# Fitting an antibody Fv to a loop and helix on a FeoA-like protein

This site poses two chemical problems at once. A helix presents bulky aromatic side chains that need nonpolar company, while the loop leading into it exposes backbone groups that need hydrogen-bond partners once water is displaced. The target is a ferrous iron transporter FeoA-like domain-containing protein, and the binder is an antibody Fv.

Target sequence: MSGKPLVRLNPGDDAKVERINAGWNATKRLYEMGLNTGAKFKVVKNDRGPIILSLSGNKIAIGRGLAQKIMVNE

Starting design: VH: QVQLVQSGAEVKKPGASVKVSCKASGYTFEVLMMNWVRQAPGQGLEWMGEIILIIGETYYDEKFQGRVTMTRDTSISTAYMELSRLRSDDTAVYYCARYVIEGGELKVYWGQGTTVTVSS VL: DIQMTQSPSFLSASVGDRVTITCRASQSISYDLAWYQQKPEKAPKRLIYKADSLDSGVPSRFSGSGSGTEFTLTISSLQPEDFATYYCQQGEEKPRTFGQGTKLEIK

A model of the two together, with the target as the first chain:
Amino acid sequence: MSGKPLVRLNPGDDAKVERINAGWNATKRLYEMGLNTGAKFKVVKNDRGPIILSLSGNKIAIGRGLAQKIMVNE
Amino acid sequence: QVQLVQSGAEVKKPGASVKVSCKASGYTFEVLMMNWVRQAPGQGLEWMGEIILIIGETYYDEKFQGRVTMTRDTSISTAYMELSRLRSDDTAVYYCARYVIEGGELKVYWGQGTTVTVSS
Amino acid sequence: DIQMTQSPSFLSASVGDRVTITCRASQSISYDLAWYQQKPEKAPKRLIYKADSLDSGVPSRFSGSGSGTEFTLTISSLQPEDFATYYCQQGEEKPRTFGQGTKLEIK
Repeated sequence: MSGKPLVRLNPGDDAKVERINAGWNATKRLYEMGLNTGAKFKVVKNDRGPIILSLSGNKIAIGRGLAQKIMVNE
Repeated sequence: QVQLVQSGAEVKKPGASVKVSCKASGYTFEVLMMNWVRQAPGQGLEWMGEIILIIGETYYDEKFQGRVTMTRDTSISTAYMELSRLRSDDTAVYYCARYVIEGGELKVYWGQGTTVTVSS
Repeated sequence: DIQMTQSPSFLSASVGDRVTITCRASQSISYDLAWYQQKPEKAPKRLIYKADSLDSGVPSRFSGSGSGTEFTLTISSLQPEDFATYYCQQGEEKPRTFGQGTKLEIK
């Protein structure tokens, strides 16, 4: 149950998407990028700007507002 | 062609449970989510909840929390909504609505509806 | 929860009229708004998504506009087949709430 928001992860953390609590458009975009429920990823950068993730060998950028709505497990 | 076919009409007594099925075809079942929406006679549409088809994670409207269970069986491409401790005001048509991605856009497809009548 | 309020609840109009239905959200929903048409004993049919995008197969006399908290559905020249009940639905957060509906009758 108690995952945490993606925005709270640190660089180097490995995690899995547990739940996406976002709007229709945002949910579609996350699915298309492969960051859907069950997706595994590594945090590359999380400081003041967009959060950079490594997902299936690709880097993707997630805005911090959206990252707050993605619940993950480590 | 994406299609959703729901189970047939049900008549139930107060206190019983009902389980409505929604069989999907024409698209990869695990993509994306199934919503359940109901409509009482003469009333508007009421969102009940959703299930993420690939993993089975659910979200229920607070109004139904504790009485509704949404599940799916990927082996037969079927989603289910079960509502327990039925009351007369649960009399409604129950719809499944499926979201998929076609042509880069989120598309929605609806089942034909299942009438559930709760009466003494 | 986000409440969606439609106006008017009932509308009577003649074939050829321009009809506008409004939907107000209790908080910003950005562009995550859909419009549905529902005829008696039929499942709802989505007309508009993302506030202003016409769904496939929907006649061009239908259009949507708005963002944030105020949205409109416009039928530019009403046809006999357009009498139905219309609903807005927000998709910004769960529960994905509907407006209460607008019943449009011809005449």

Numbering runs sequentially along each chain and follows no antibody convention. All structures and outcomes here are computed, and none comes from a binding measurement.

In the starting model, both antibody chains surround target Trp24. The light chain hydrogen-bonds to the target backbone between Ile20 and Asn25, while the heavy chain reaches target Lys28, Tyr31 and Thr37. Each trial modifies the running best, initially this starting design.

## Trial 1: heavy-chain Ile101→Tyr

The prediction for heavy-chain Ile101→Tyr places it far below the running best. Isoleucine at this CDR-H3 position rests against target Lys28 and Tyr31. A longer, rigid ring may not fit where the compact branched side chain does, but the variant yields no reliable pose to check that against. Isoleucine stays.

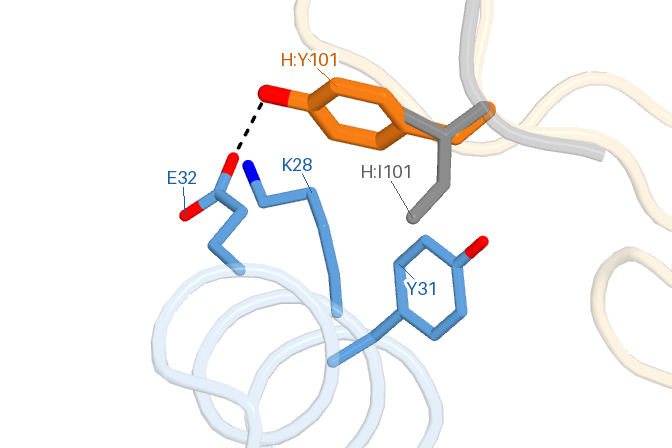
Heavy-chain Ile101→Tyr beside target Lys28, Tyr31 and Glu32, with the old side chain gray, the new one orange and target residues blue. Throughout, dashed lines are the polar contacts of just the one model drawn; the text counts only contacts that most of the models share.

## Trial 2: heavy-chain Tyr99→Arg and light-chain Asp32→Gln

With heavy-chain Tyr99→Arg and light-chain Asp32→Gln, the binder's predicted hold on the target is essentially unchanged. In CDR-H3, arginine lies against target Trp24 as tyrosine does, plausibly because its flat guanidinium group also suits an indole ring. In CDR-L1, aspartate hydrogen-bonds to the backbone of target Trp24 and Asn25, whereas glutamine only grazes them. The two effects could be small or could cancel, and neither change is kept.

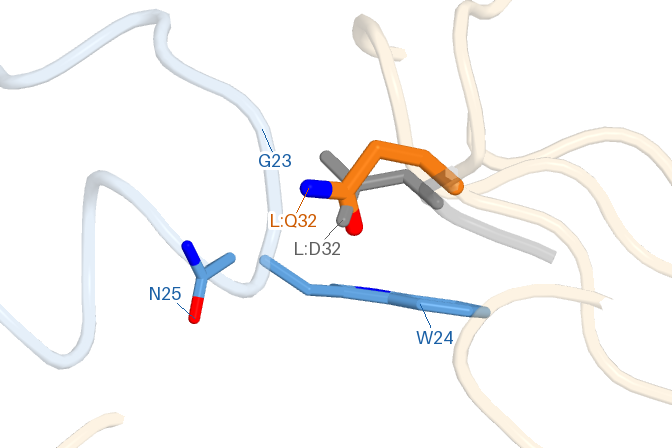
Light-chain Asp32→Gln beside target Gly23, Trp24 and Asn25.

## Trial 3: light-chain Gln90→Phe

Carrying light-chain Gln90→Phe, the binder forms a modelled interaction far weaker than that of the running best. This CDR-L3 glutamine hardly meets target Trp24, and the variant cannot be placed with confidence, so direct contacts do not explain the loss. A bulky ring might distort a loop whose neighbouring residues bind the target backbone. Glutamine stays.

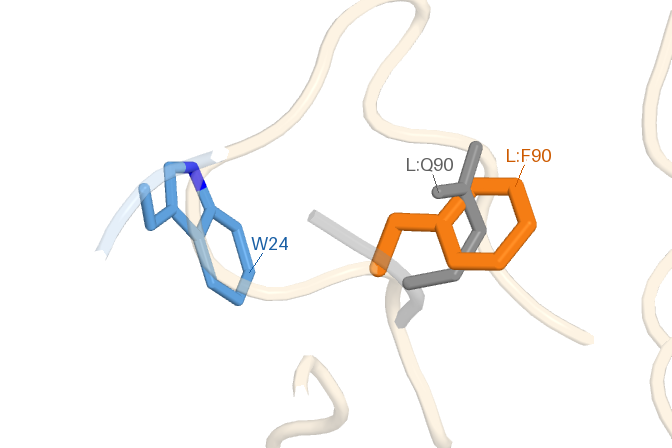
Light-chain Gln90→Phe near target Trp24, with the variant overlaid on the earlier design's pose.

## Trial 4: light-chain Asp32→Glu

Evaluated for binding, light-chain Asp32→Glu is predicted to help. Glutamate keeps the hydrogen bonds to the backbone of target Trp24 and Asn25 and adds packing against both residues and target Gly23. The extra methylene probably lets the side chain settle onto the surface while its carboxylate meets the start of the helix, where backbone NH groups typically need partners. Light-chain Lys94 also gains packing and a backbone hydrogen bond with target Asn21. The change is carried forward.

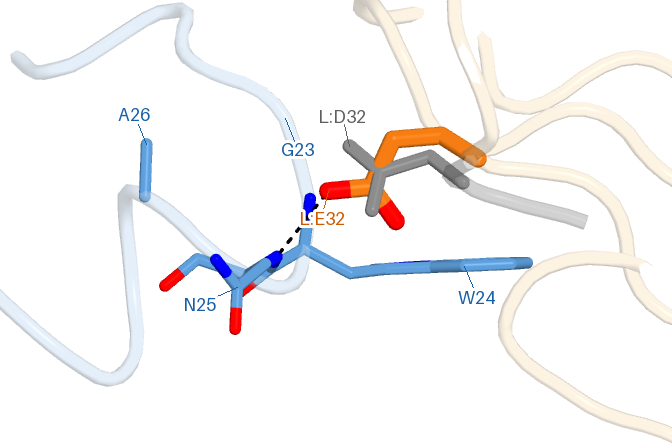
Light-chain Asp32→Glu beside target Gly23, Trp24, Asn25 and Ala26.

## Trial 5: heavy-chain Ile54→Gly

The heavy-chain Ile54→Gly variant is expected to gain affinity for the target. Neither residue makes a lasting target contact from this CDR-H2 position, so the contacts offer no explanation. Glycine can adopt backbone angles that isoleucine cannot, which may relax the loop. The change joins the running best.

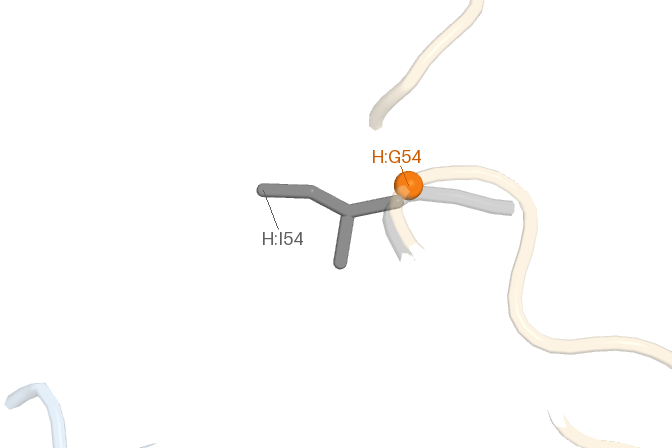
Heavy-chain Ile54→Gly, with no target residue near enough to be drawn.

## Trial 6: light-chain Ala34→Ile

Modelling puts light-chain Ala34→Ile below the running best. Both side chains touch target Trp24, so the added bulk brings no new partner, and light-chain Lys94 loses its packing against target Asn21. This wall of the tryptophan pocket seems better suited to a methyl group than to a branched side chain. Alanine is retained.

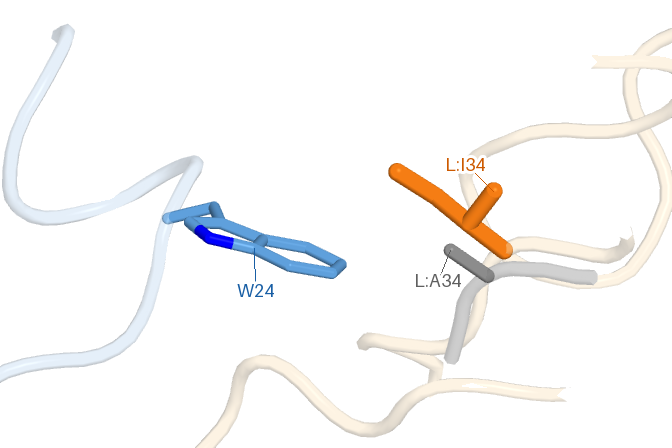
Light-chain Ala34→Ile beside target Trp24.

## Trial 7: heavy-chain Tyr99→Leu

With heavy-chain Tyr99→Leu, the computed hold on the target stays about the same. Tyrosine packs against target Trp24, while leucine only brushes it, and light-chain Lys94 again stops packing against target Asn21. Neither contact appears essential, which also makes the Lys94 contact an unlikely sole cause of the previous result. The running best keeps tyrosine.

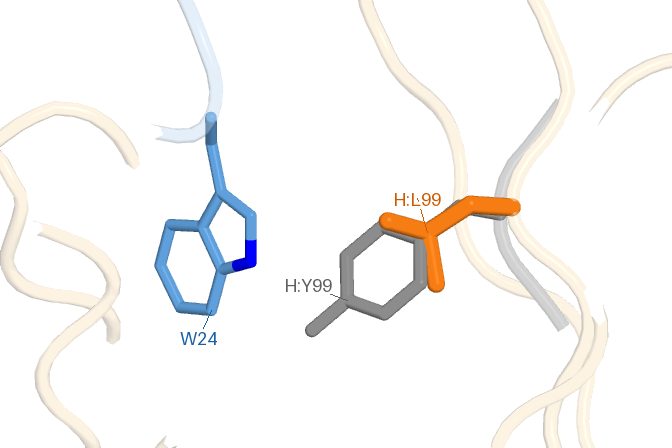
Heavy-chain Tyr99→Leu beside target Trp24.

## Trial 8: heavy-chain Leu106→Val

Carrying heavy-chain Leu106→Val, the binder forms a predicted interaction that roughly matches that of the running best. This CDR-H3 leucine spans target Trp24 and Lys28, and the shorter valine reaches only the lysine. The tryptophan presumably has enough other neighbours to spare this one. The change is not adopted.

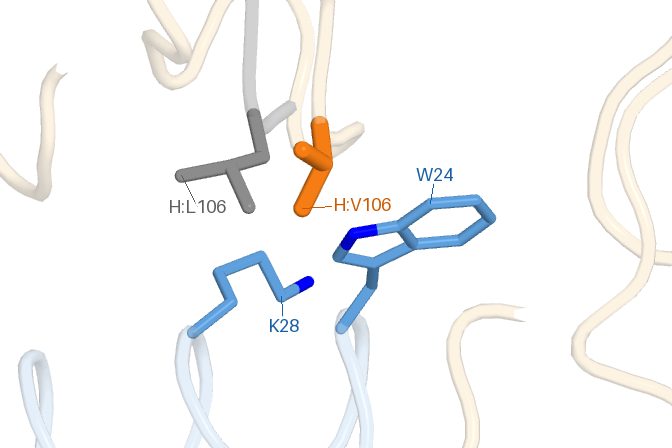
Heavy-chain Leu106→Val beside target Trp24 and Lys28.

## Trial 9: light-chain Arg96→Lys

In the calculation, light-chain Arg96→Lys hurts binding severely. The CDR-L3 arginine both lies against target Trp24 and hydrogen-bonds to the backbone of target Ala22. Lysine keeps the charge and packing but loses that bond. Light-chain Glu32 also loses its bond to the target Trp24 backbone, and light-chain Lys94 its packing against target Asn21.

Heavy-chain Tyr99 gains a hydrogen bond to target Trp24 and heavy-chain Ile101 gains contact with target Glu32, but these do not compensate. Reach and hydrogen-bond geometry seem to matter more here than charge alone. Arginine stays.

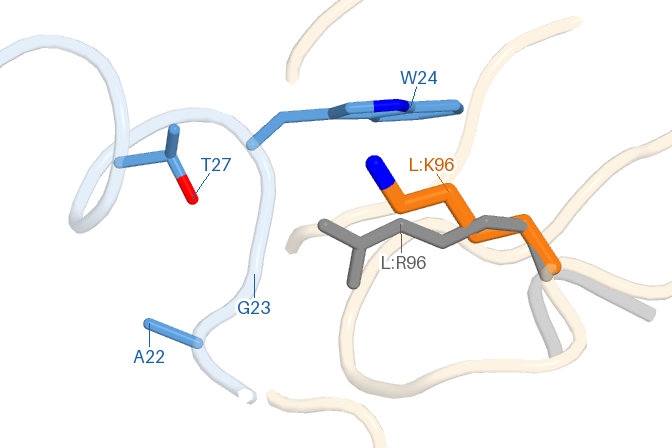
Light-chain Arg96→Lys beside target Ala22, Gly23, Trp24 and Thr27.

## Trial 10: light-chain Glu32→Met

The light-chain Glu32→Met variant is predicted to lose a great deal of affinity. Methionine still rests against target Trp24 and Asn25, but gives up the hydrogen bonds to their backbone and the contact with target Gly23. Glutamine also lacks those bonds in trial 2 without an evident penalty, although there it is compared with aspartate and accompanied by another change. Methionine may pay extra for covering polar backbone without satisfying it. Glutamate is retained.

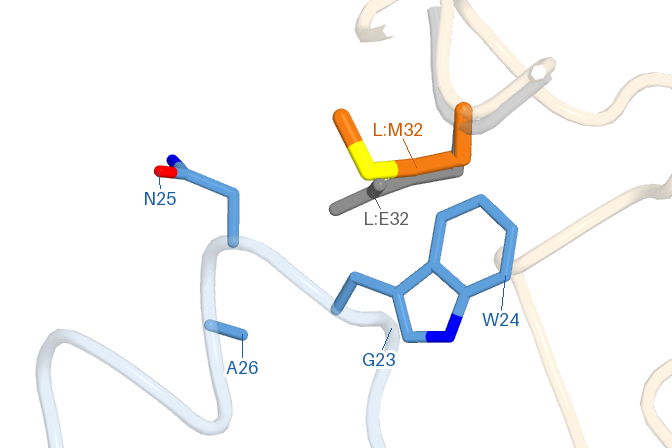
Light-chain Glu32→Met beside target Gly23, Trp24, Asn25 and Ala26.

## Trial 11: light-chain Gly91→Ser

The prediction for light-chain Gly91→Ser places it far below the running best. The backbone-to-backbone hydrogen bond from this CDR-L3 position to target Trp24 survives. The tryptophan even gains packing from serine and heavy-chain Met33 and Asn35, plus a hydrogen bond with heavy-chain Glu50.

However, light-chain Glu32 loses its packing and hydrogen bond with target Trp24, and light-chain Tyr31 loses a hydrogen bond to target Asn25. The likely reading is that even a small side chain pushes the tryptophan toward the heavy chain and away from better partners. Glycine stays.

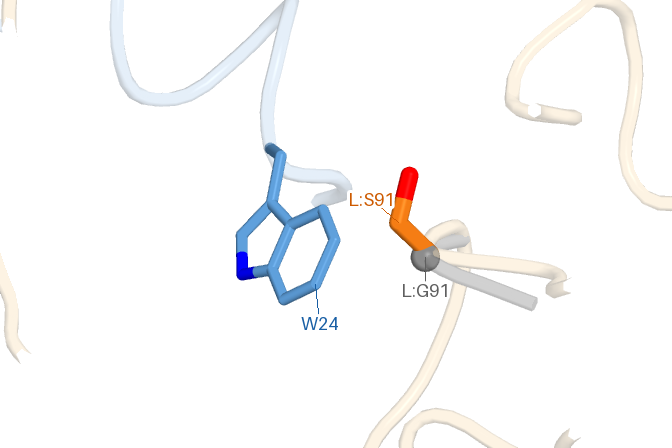
Light-chain Gly91→Ser beside target Trp24.

## Trial 12: light-chain Glu32→Asp and Arg96→Tyr

With light-chain Glu32→Asp and Arg96→Tyr, the modelled hold on the target loosens. Aspartate only skims target Trp24 and Asn25, and light-chain Lys94 loses its packing and hydrogen bond with target Asn21. Tyrosine preserves arginine's bond to the target Ala22 backbone and its contact with target Trp24. Trial 4 makes the shorter acid a plausible contributor, but tyrosine's own effect is not isolated. Neither change is kept.

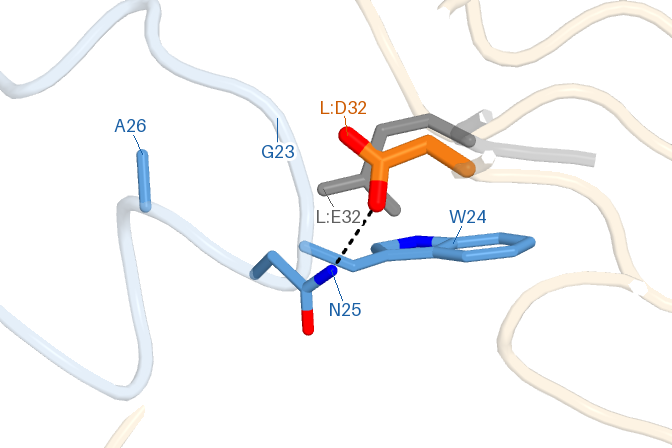
Light-chain Glu32→Asp beside target Gly23, Trp24, Asn25 and Ala26.

## Trial 13: heavy-chain Tyr59→Asn

Carrying heavy-chain Tyr59→Asn, the binder is computed to interact about as strongly as the running best. The CDR-H2 tyrosine makes only glancing contact with target Arg19 and Asn21, whereas asparagine hydrogen-bonds to that arginine. Meanwhile, light-chain Glu32 loses contact with target Gly23, and light-chain Lys94 lets go of target Asn21. The gain and losses may offset one another. Tyrosine remains.

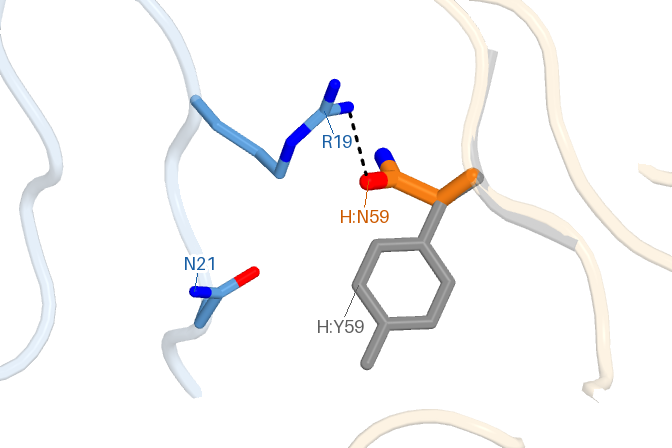
Heavy-chain Tyr59→Asn beside target Arg19 and Asn21.

## Trial 14: heavy-chain Leu106→Phe and light-chain Gly91→Glu

Evaluated together, heavy-chain Leu106→Phe and light-chain Gly91→Glu greatly hurt predicted binding. In the running best, leucine touches target Trp24 and Lys28, and glycine bonds to the target Trp24 backbone. The variant has no dependable pose. Both changes add bulk around the tryptophan, and crowding would agree with trial 11, but the blame cannot be assigned to either alone. Both are dropped.

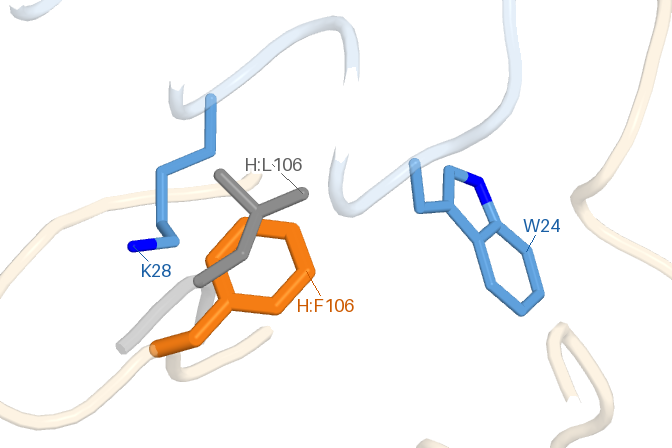
Heavy-chain Leu106→Phe near target Trp24 and Lys28, with the variant overlaid on the earlier design's pose.

## Trial 15: heavy-chain Leu32→Val

The heavy-chain Leu32→Val variant is expected to lose affinity. The CDR-H1 leucine sits against target Tyr31, while valine makes no persistent target contact. Heavy-chain Ile101 also loses touch with that tyrosine. Valine is similarly nonpolar but appears too short to reach the ring, so leucine stays.

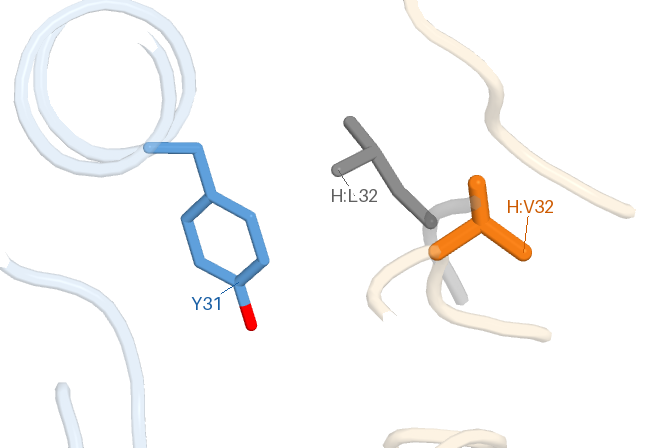
Heavy-chain Leu32→Val beside target Tyr31.

## Trial 16: heavy-chain Glu30→Thr and Ile55→Val

Modelling places heavy-chain Glu30→Thr with Ile55→Val above the running best. In CDR-H1, glutamate has no stable target contact, and threonine just brushes target Tyr31. In CDR-H2, valine keeps isoleucine's packing against target Thr37. Heavy-chain Ile101 loses contact with target Tyr31, which suggests that this loss alone does not account for trial 15.

These contacts do not explain the gain. Removing a charge or trimming bulk could help, but neither change is tested alone. Both are carried forward.

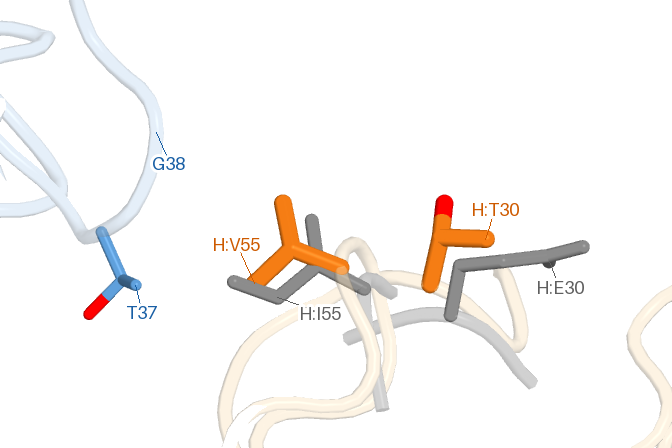
Heavy-chain Ile55→Val and Glu30→Thr, with target Thr37 and Gly38.

## The design with light-chain Asp32→Glu and heavy-chain Glu30→Thr, Ile54→Gly and Ile55→Val

The overall best design is: VH: QVQLVQSGAEVKKPGASVKVSCKASGYTFTVLMMNWVRQAPGQGLEWMGEIILGVGETYYDEKFQGRVTMTRDTSISTAYMELSRLRSDDTAVYYCARYVIEGGELKVYWGQGTTVTVSS VL: DIQMTQSPSFLSASVGDRVTITCRASQSISYELAWYQQKPEKAPKRLIYKADSLDSGVPSRFSGSGSGTEFTLTISSLQPEDFATYYCQQGEEKPRTFGQGTKLEIK

Its predicted binding is far better than that of the starting design, and its interface is modelled with moderate confidence.

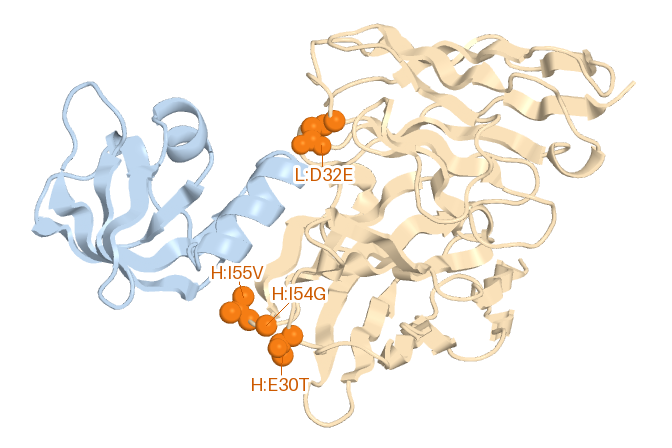
The whole final complex, with the target pale blue, the binder pale orange and the side chains that differ from the start as orange spheres.

## What this target wants from a binder

The predictions favor a pocket that leaves room for target Trp24 while satisfying the backbone around it. On the light chain, that means small residues at Gly91 and Ala34, Glu32 to combine packing with hydrogen bonds, and Arg96 to reach the target Ala22 backbone. Light-chain Gln90 is favored too, perhaps for loop shape. The final model also has salt bridges from light-chain Glu92 to target Lys69 and from heavy-chain Glu57 to target Arg19, though no trial tests them.

On the heavy chain, the predictions favor aliphatic side chains of suitable size, with Leu32 against target Tyr31 and Ile101 against target Lys28. They also favor heavy-chain Gly54 and the Thr30 and Val55 pair, for reasons the contacts leave open. Heavy-chain positions 59, 99 and 106 tolerate some substitution.

The changes to avoid, by these predictions, are added bulk on the light-chain side of the tryptophan pocket, an aromatic ring at heavy-chain 101 or light-chain 90, and swaps that preserve size or charge but sacrifice backbone hydrogen bonds, such as methionine at light-chain 32 or lysine at light-chain 96.